A methionine, set in a strand among other nonpolar side chains, lay at the heart of the site on ribosome maturation factor RimM from a Marinimicrobia bacterium. The binder facing it was a miniprotein of 64 residues.

Target sequence: MNSNSKHSLDNFIPIGKIIKPKGLKGEVKVFLYNTDSNSVKEDIDFFINSKKECFDSYKLERFYKTSKYHLLKFHDIDDRDKAFNICDKKLYVLREDLNGAKGTYLVDLIGFFVKDEFGKNCGKVIDVINLPTNNALLINCENKEIMIPIIDQFIKLFDYENELIVVKNSSVFLEEC

Starting binder sequence: MQRLYYKIIVINEKGRKIKVMKGTKKVPDEEFKKMILEYVEIVFNFLKEIYPDSTILLKIELFN

The two are predicted to dock like this:
């Protein structure tokens, strides 16, 4: 469970996870976090974080998509052994290769400051939880992890220009810090 | 004034606690109590989605 050790990845946007090999010729199944996104294109670079802050670049040779996953073949990944070597890793693209403007992805909220409606400091976003049913912020407030559901009851606004999230009803989820 | 205590424990398949979330809140009225309980339920359900193979225990106590 070492996939949560990521840091500032300003240009690299995670779009999915490489699950397992398919067949003997280097194809892999990829689970996409957003199946409606046009994140998989033949004419862009793909990246896999091999260790620390080292990203290896790959070109897509071909793909086949379904409603739940993509079957991808990368150039130079030509056999099952090479396919195994890239499995269980996140697949990234460059921010410039996506159609969205800066601040349109939940991962962009990492590092934002969190304040309540009265300007009281509530901590900083350390992760985002992007599940099929719900999304949530994980914040660090005085060395404690606090989960804040992204719903109107708890989120007043996202201020991308100032890297700030204003929350409401914070006494529900914050300890008395 | 009433207080509400909650504790959520995630226990993996080998019986080890891998995450504990807990808190104590002052409850000034019924509306706030409802909000705390909704929050705890949402967090509980998130943990079930994150740790589908784990046992998730929830304890809630109300006291003065």
């Amino acid at each position: 469970m070492n996939s949560n050790s990521k840091h500032s990845l300003d240009n690299f946007i995670p779009i999915g996870k490489i699950i397992k090999p398919k067949g003997l010729k280097g194809e892999v199944k990829v689970f996409l976090y957003n199946t409606d996104s046009n994140s998989v294109k033949e004419d862009i670079d793909f990246f896999i974080n091999s260790k620390k802050e080292c990203f290896d670049s790959y070109k897509l040779e071909r793909f086949y998509k379904t409603s739940k996953y993509h079957l991808l073949k990368f150039h130079d990944i030509d056999d099952r052994d090479k396919a195994f070597n890239i499995c269980d890793k996140k697949l990234y693209v460059l921010r410039e290769d996506l159609n969205g403007a800066k601040g349109t992805y939940l991962v962009d909220l990492i590092g934002f400051f969190v304040k309540d409606e009265f300007g009281k400091n509530c901590g900083k976003v350390i992760d985002v939880i992007n599940l099929p049913t719900n999304n949530a912020l994980l914040i660090n407030c005085e060395n404690k992890e606090i989960m804040i559901p992204i719903i109107d009851q708890f989120i007043k606004l996202f201020d991308y220009e100032n890297e700030l999230i204003v929350v409401k009803n914070s006494s529900v989820f914050l300890e008395e810090c | 004034m009433q207080r509400l205590y909650y504790k959520i424990i995630v226990i993996n398949e080998k019986g080890r606690k891998i995450k504990v979330m807990k808190g104590t809140k002052k409850v000034p009225d019924e509306e706030f109590k409802k909000m705390i309980l909704e929050y705890v339920e949402i967090v509980f359900n998130f943990l079930k989605e994150i740790y589908p193979d784990s046992t998730i225990l929830l304890k809630i106590e109300l006291f003065n």

All structures here were computed, and every verdict on binding was a prediction drawn from a modelled interface rather than a measurement.

That methionine was the target's M147. Residues numbered above 100 belonged to the target, and all others to the binder. The binder's first helix lay across the site, with F32 and M35 near the target's V172, Y39 through F46 around M147 and P149, and E49 and I50 against L131. From the binder's second strand, K19 formed a salt bridge with E145. Each design was compared with the parent sequence, the best one found up to then.

The first design, K19R/E38Q/Y39N, was predicted to impair binding severely. No reliable pose emerged, leaving only the old contacts as a guide. Arginine kept the charge that paired with E145, and glutamine could in principle still hydrogen-bond to Q153. Y39, however, had hydrogen-bonded to the M147 backbone while resting against P149, F154, V172 and F173. Asparagine was probably too short and polar for either task, although the swaps were not tested separately.

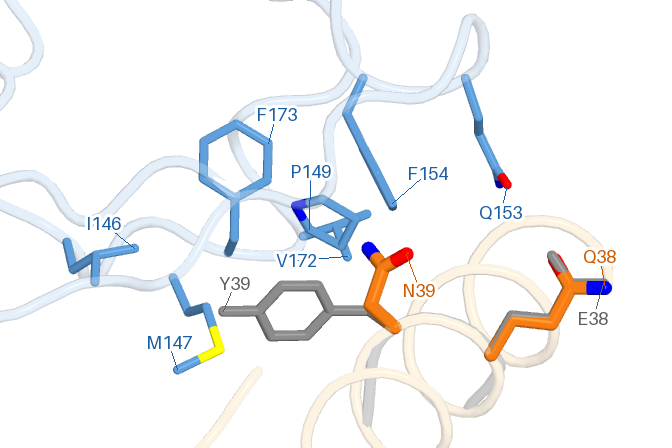
Y39N and E38Q laid onto the parent's pose near the target's M147, P149, Q153 and F154, with old side chains gray, new ones orange and target residues blue. Throughout, dashed lines are the polar contacts of just the one model drawn; the text follows the consensus of the predictions, so the two can differ.

With K25Y/F46Q/I50N, the modelled interaction became far weaker, and the binder could not be placed with confidence. K25 had hydrogen-bonded to the L174 backbone. F46 had covered N134, A136, M147 and P149, while I50 had met I129 and L131. Amides pay a price for leaving water, and this largely nonpolar patch probably offered little in return.

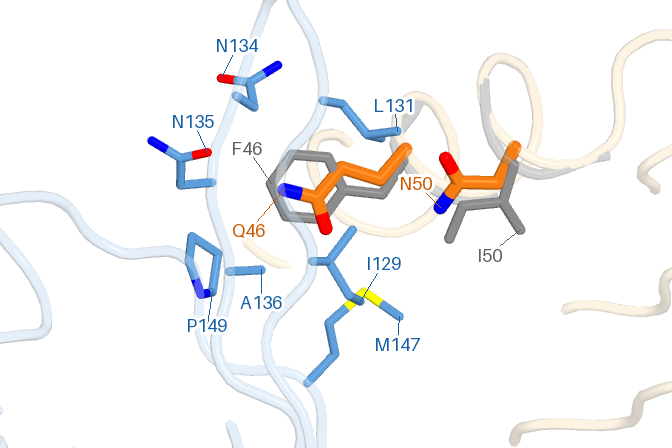
F46Q and I50N laid onto the parent's pose, with the target's I129, L131, A136 and M147.

The predicted effect of M35Q/Y39W/F46Q was strongly negative, again without a dependable pose. M35 had lain against Q153, N169 and V172, so two nonpolar contact residues turned polar together. Tryptophan kept position 39 aromatic, but it was bulkier and lacked the hydroxyl. Any of the three could have been responsible.

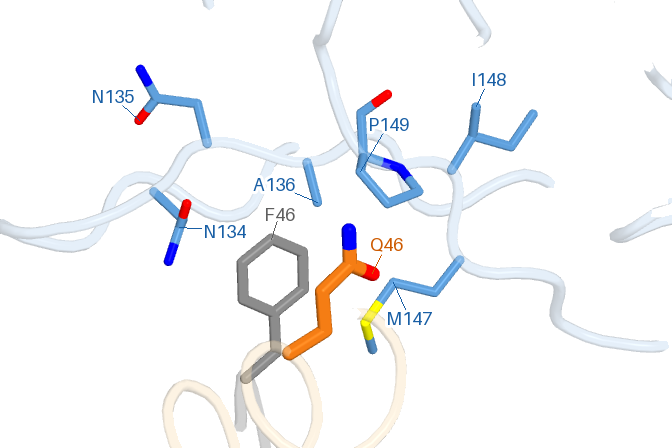
F46Q laid onto the parent's pose beside the target's N134, A136, M147 and P149.

K22S/K25R/M35L left predicted binding essentially unchanged. Serine gave up only a glancing contact with E175. R25 traded the hydrogen bond to L174 for bonds to the backbone of V172 and F173, and lay along the stretch from V172 to E175. L35 kept N169 and V172 while exchanging Q153 for F154, suggesting that a similarly sized nonpolar residue could stand in for methionine. The starting binder remained the parent sequence.

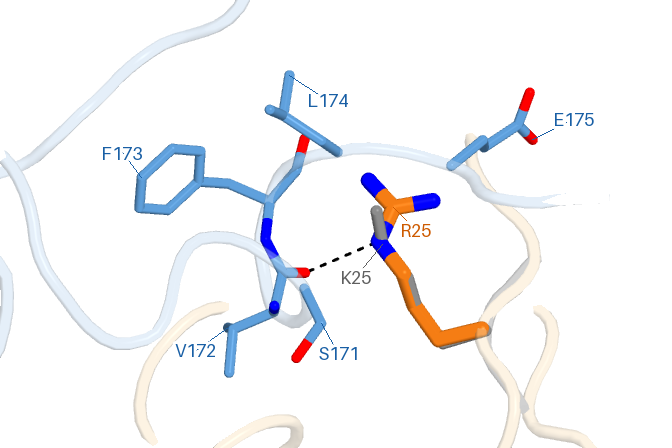
K25R beside the target's V172 to E175, with the old binder laid onto the new pose.

M21F/K22E/F46M was predicted to boost binding. On the binder's second strand, M21 had only grazed M147, whereas the phenylalanine ring settled against it. E22 formed a hydrogen bond to K144 through its backbone, so that contact did not directly involve the new charge. M46 retained the phenylalanine's partners and added L131, perhaps because a flexible chain followed the surface better. No swap could be credited alone, and all three were carried forward as the new parent sequence.

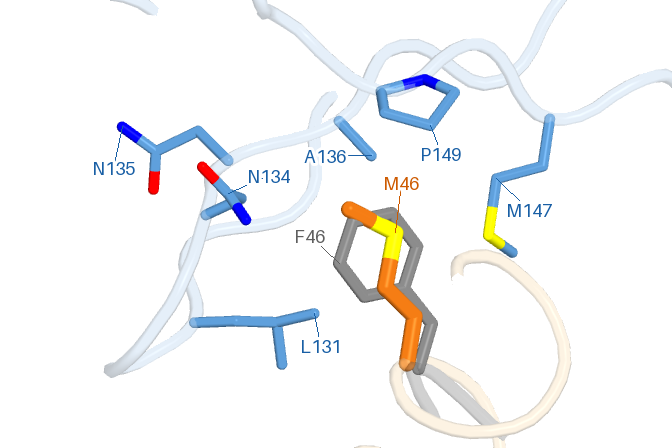
F46M among the target's L131, N134, A136, M147 and P149.

Predicted binding was greatly reduced by F32L/Y39I/M46F, which yielded no trustworthy pose. Phenylalanine at 46 had been compatible with the starting complex, so suspicion fell more on the other swaps. Leucine shrank the side chain that had met S171 and V172. Isoleucine kept position 39 hydrophobic but offered neither a ring nor a side-chain hydrogen bond to M147.

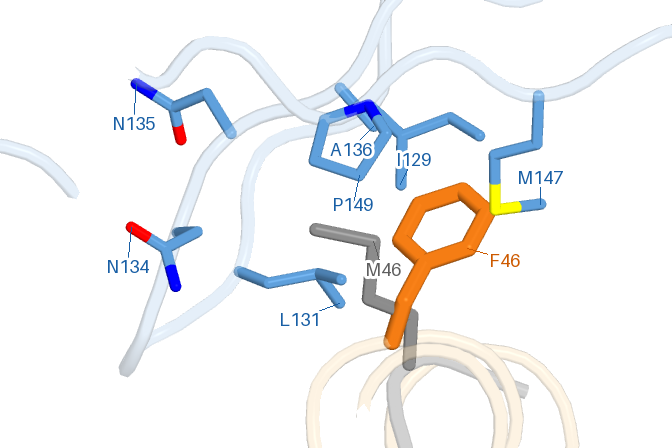
M46F laid onto the parent's pose near the target's L131, A136, M147 and P149.

For E22M/L47F/E49D, the predicted effect was negative. M22 lost the backbone bond to K144. F47 touched M147 as leucine had, and D49 still hydrogen-bonded to T133 while meeting L131 and P132. Elsewhere K25 gained E176, but the K19 salt bridge disappeared, as did the contacts of F21 with M147 and M46 with P149. One possible reading was that the larger residue at 47 had unsettled its neighbors around M147.

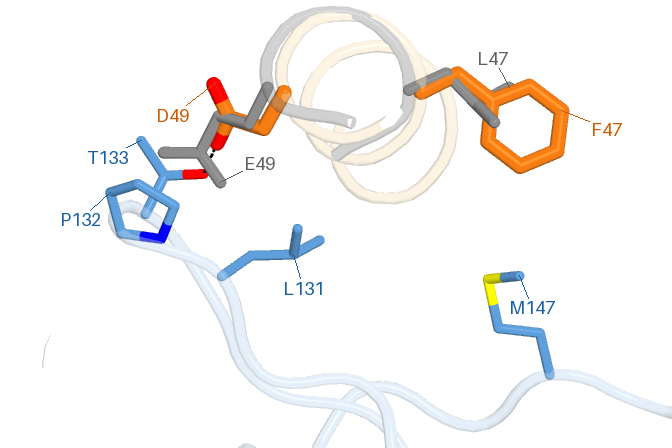
E49D and L47F near the target's L131, P132, T133 and M147, with the old binder laid onto the new pose.

E22R/K25A/I36Y made no appreciable difference to predicted binding. The bond to K144 survived a charge reversal at position 22, as a backbone interaction could, and Y36 met V172 just as isoleucine had. Alanine gave up the lysine's hydrogen bonds to the S171 and L174 backbone, suggesting that they contributed little or that their loss was offset.

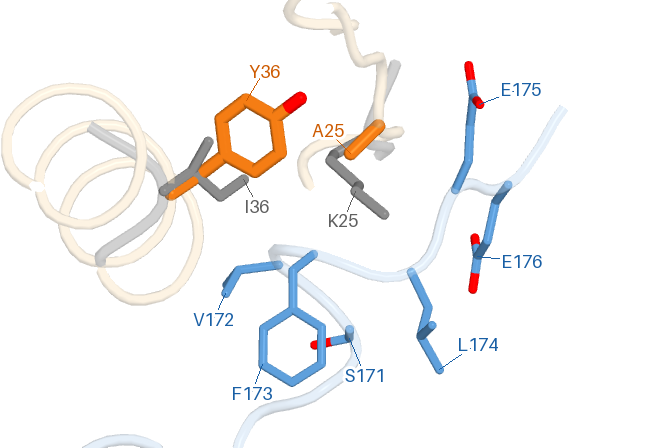
K25A and I36Y alongside the target's S171 to E176.

The modelled interaction also held steady with Q2L/K25R/V40L. Positions 2 and 40 had no lasting contact with the target before or after. R25 again bonded to the backbone of V172 and F173 and lay against the neighboring residues, while F21 slipped off M147. For a second time, arginine's broader contacts came with no net gain.

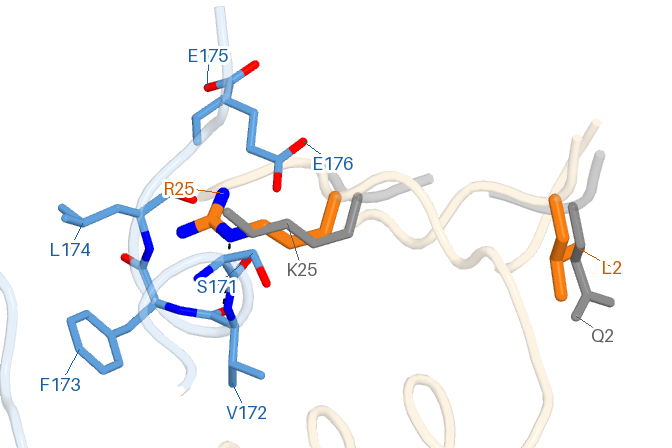
K25R and Q2L, with the target's S171 to E176.

Q2L/K25S/I56V was predicted to improve binding. Neither L2, in a loop, nor V56, in the third strand, made steady contact with the target. S25 kept the backbone hydrogen bond to S171 and dropped the one to L174. Along the helix, M35 gained Q153 and F154, and M46 exchanged P149 for N135. A short side chain may have bonded with less loss of freedom than lysine, though an indirect effect of the other swaps remained possible. This design became the parent sequence.

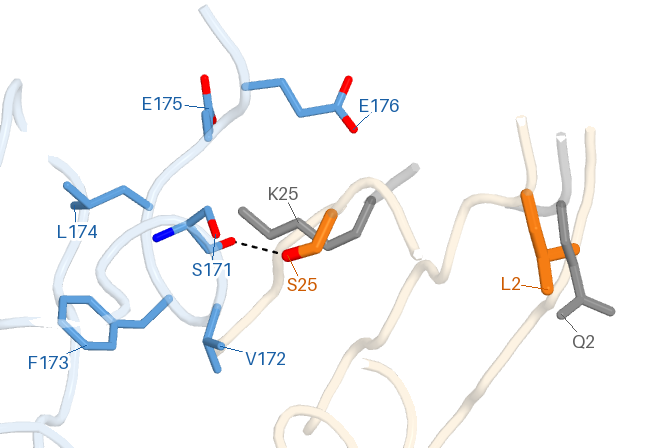
K25S and Q2L, with the target's S171 to E176.

M35Y/I42N/E49M made the modelled interaction much weaker. Tyrosine kept only Q153, losing F154, N169 and V172, as though its rigid ring could not fit where methionine had. The polar N42 merely brushed P149 and I151, where isoleucine had sat against the proline. M49 still met L131 but lost the hydrogen bond to T133. M46 shifted from N135 back to P149, evidently without making up for losses spread along the helix.

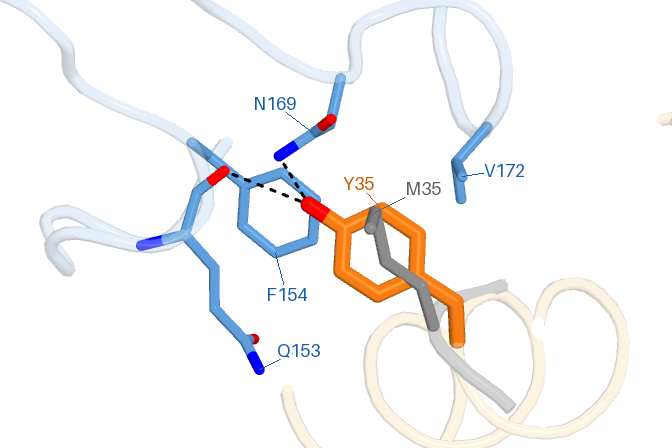
M35Y near the target's Q153, F154, N169 and V172.

F21L/M46E/L47H was predicted to diminish binding sharply, and no convincing pose was found. All three parent residues had touched M147, with F21 also reaching L138, E145 and I146, and M46 extending to I129 and L131. Burying a carboxylate there was probably costly, and the smaller leucine and more polar histidine may have further thinned the nonpolar cover.

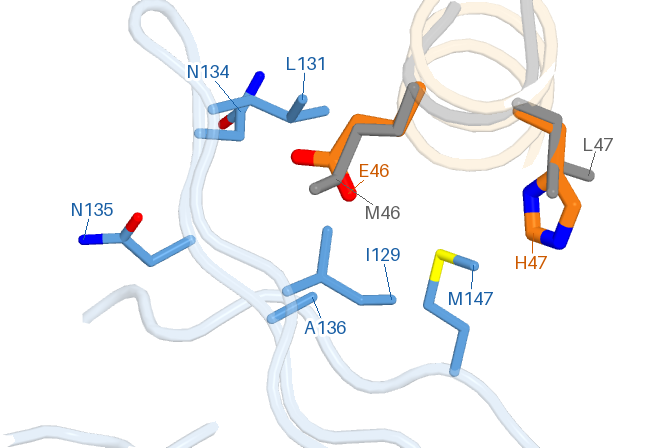
M46E and L47H laid onto the parent's pose by the target's I129, L131, A136 and M147.

A large drop in predicted binding followed I36E/I42V/L47I. E36 pressed against the nonpolar V172, which isoleucine had only skimmed. V42 kept P149, but I47 scarcely reached M147. Although V43 and M46 gained P149, F21 lost L138 and E145, and S25 lost its bond to S171. The charge beside V172 or the altered branching at 47 may have shifted the binder, but the contacts did not fully explain so large an effect.

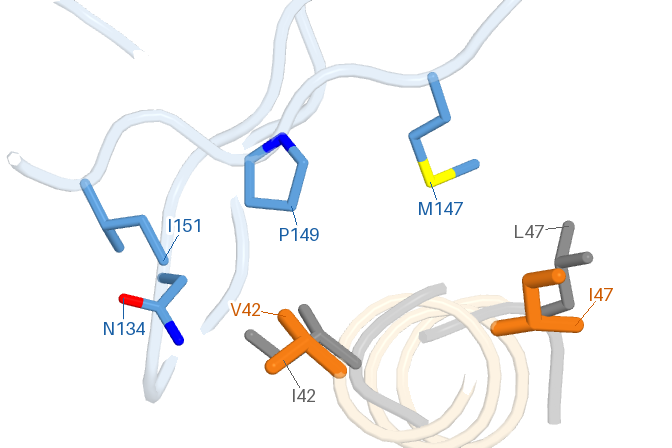
I42V and L47I near the target's M147, P149 and I151.

With Y39F/I42M/L47V, the predicted effect was heavily negative and the pose could not be established. Phenylalanine preserved the ring at 39 but removed the hydroxyl, the likely donor to the M147 backbone. Methionine changed the shape facing P149, and valine shortened the side chain facing M147. The result suggested that the hydroxyl mattered, without isolating it.

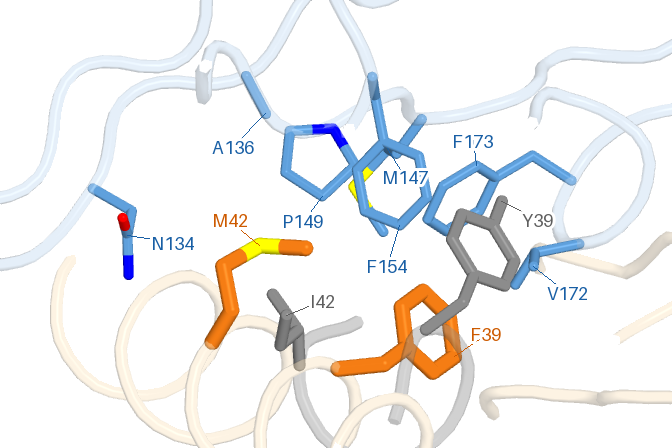
Y39F and I42M among the target's M147, P149, F154, V172 and F173.

S25V/M35Q/E49K was predicted to impair binding. V25 touched F173 but lost the hydrogen bond to S171. Q35 kept only faint contact with V172, abandoning Q153, F154 and N169. K49 preserved both the L131 contact and the T133 hydrogen bond, and M46 regained P149. The losses at 35 and 25 therefore seemed the likelier causes.

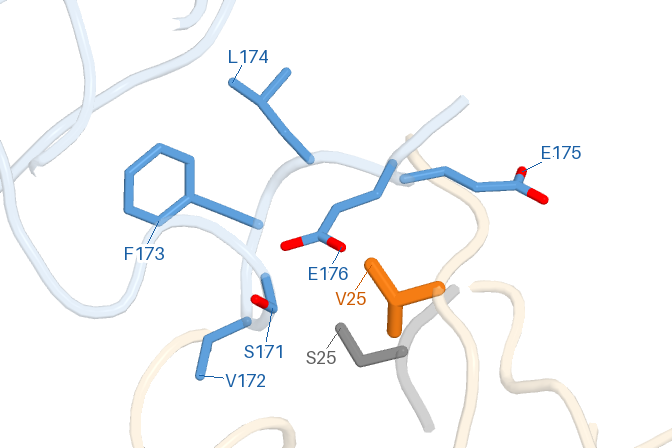
S25V beside the target's S171, V172 and F173.

The best design overall carried Q2L/M21F/K22E/K25S/F46M/I56V, and its predicted binding was greatly improved over the start.

Final binder sequence: MLRLYYKIIVINEKGRKIKVFEGTSKVPDEEFKKMILEYVEIVFNMLKEIYPDSTVLLKIELFN

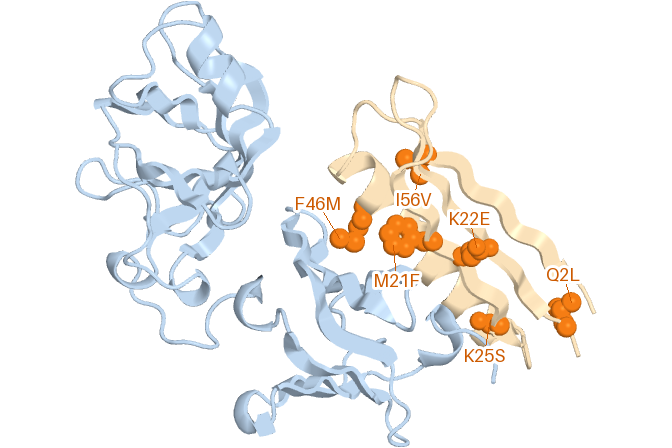
The whole final complex, with the target pale blue, the binder pale orange and side chains that differ from the start as orange spheres.

Its confidently modelled interface centered on the target's M147, enclosed by the binder's F21, V43, M46 and L47 and hydrogen-bonded by Y39. Around the rim, K19 and R3 formed salt bridges with E145 and E176, and Y6 bonded to the V172 backbone.

Because the swaps came in groups, each preference remained an inference. The predictions favored tyrosine at 39, offering both a ring and a hydroxyl, and nonpolar cover for M147 from phenylalanine at 21, methionine at 46 and leucine at 47. They favored methionine or leucine at 35 near V172, isoleucine at 42 against P149 and at 50 against I129 and L131, a small hydrogen-bonding residue at 25, and a long polar one at 49 for T133. They weighed against replacing Y39, reshaping L47, placing a bulky ring at 35, and bringing polar or charged side chains into the nonpolar face at 35, 42, 46 or 50.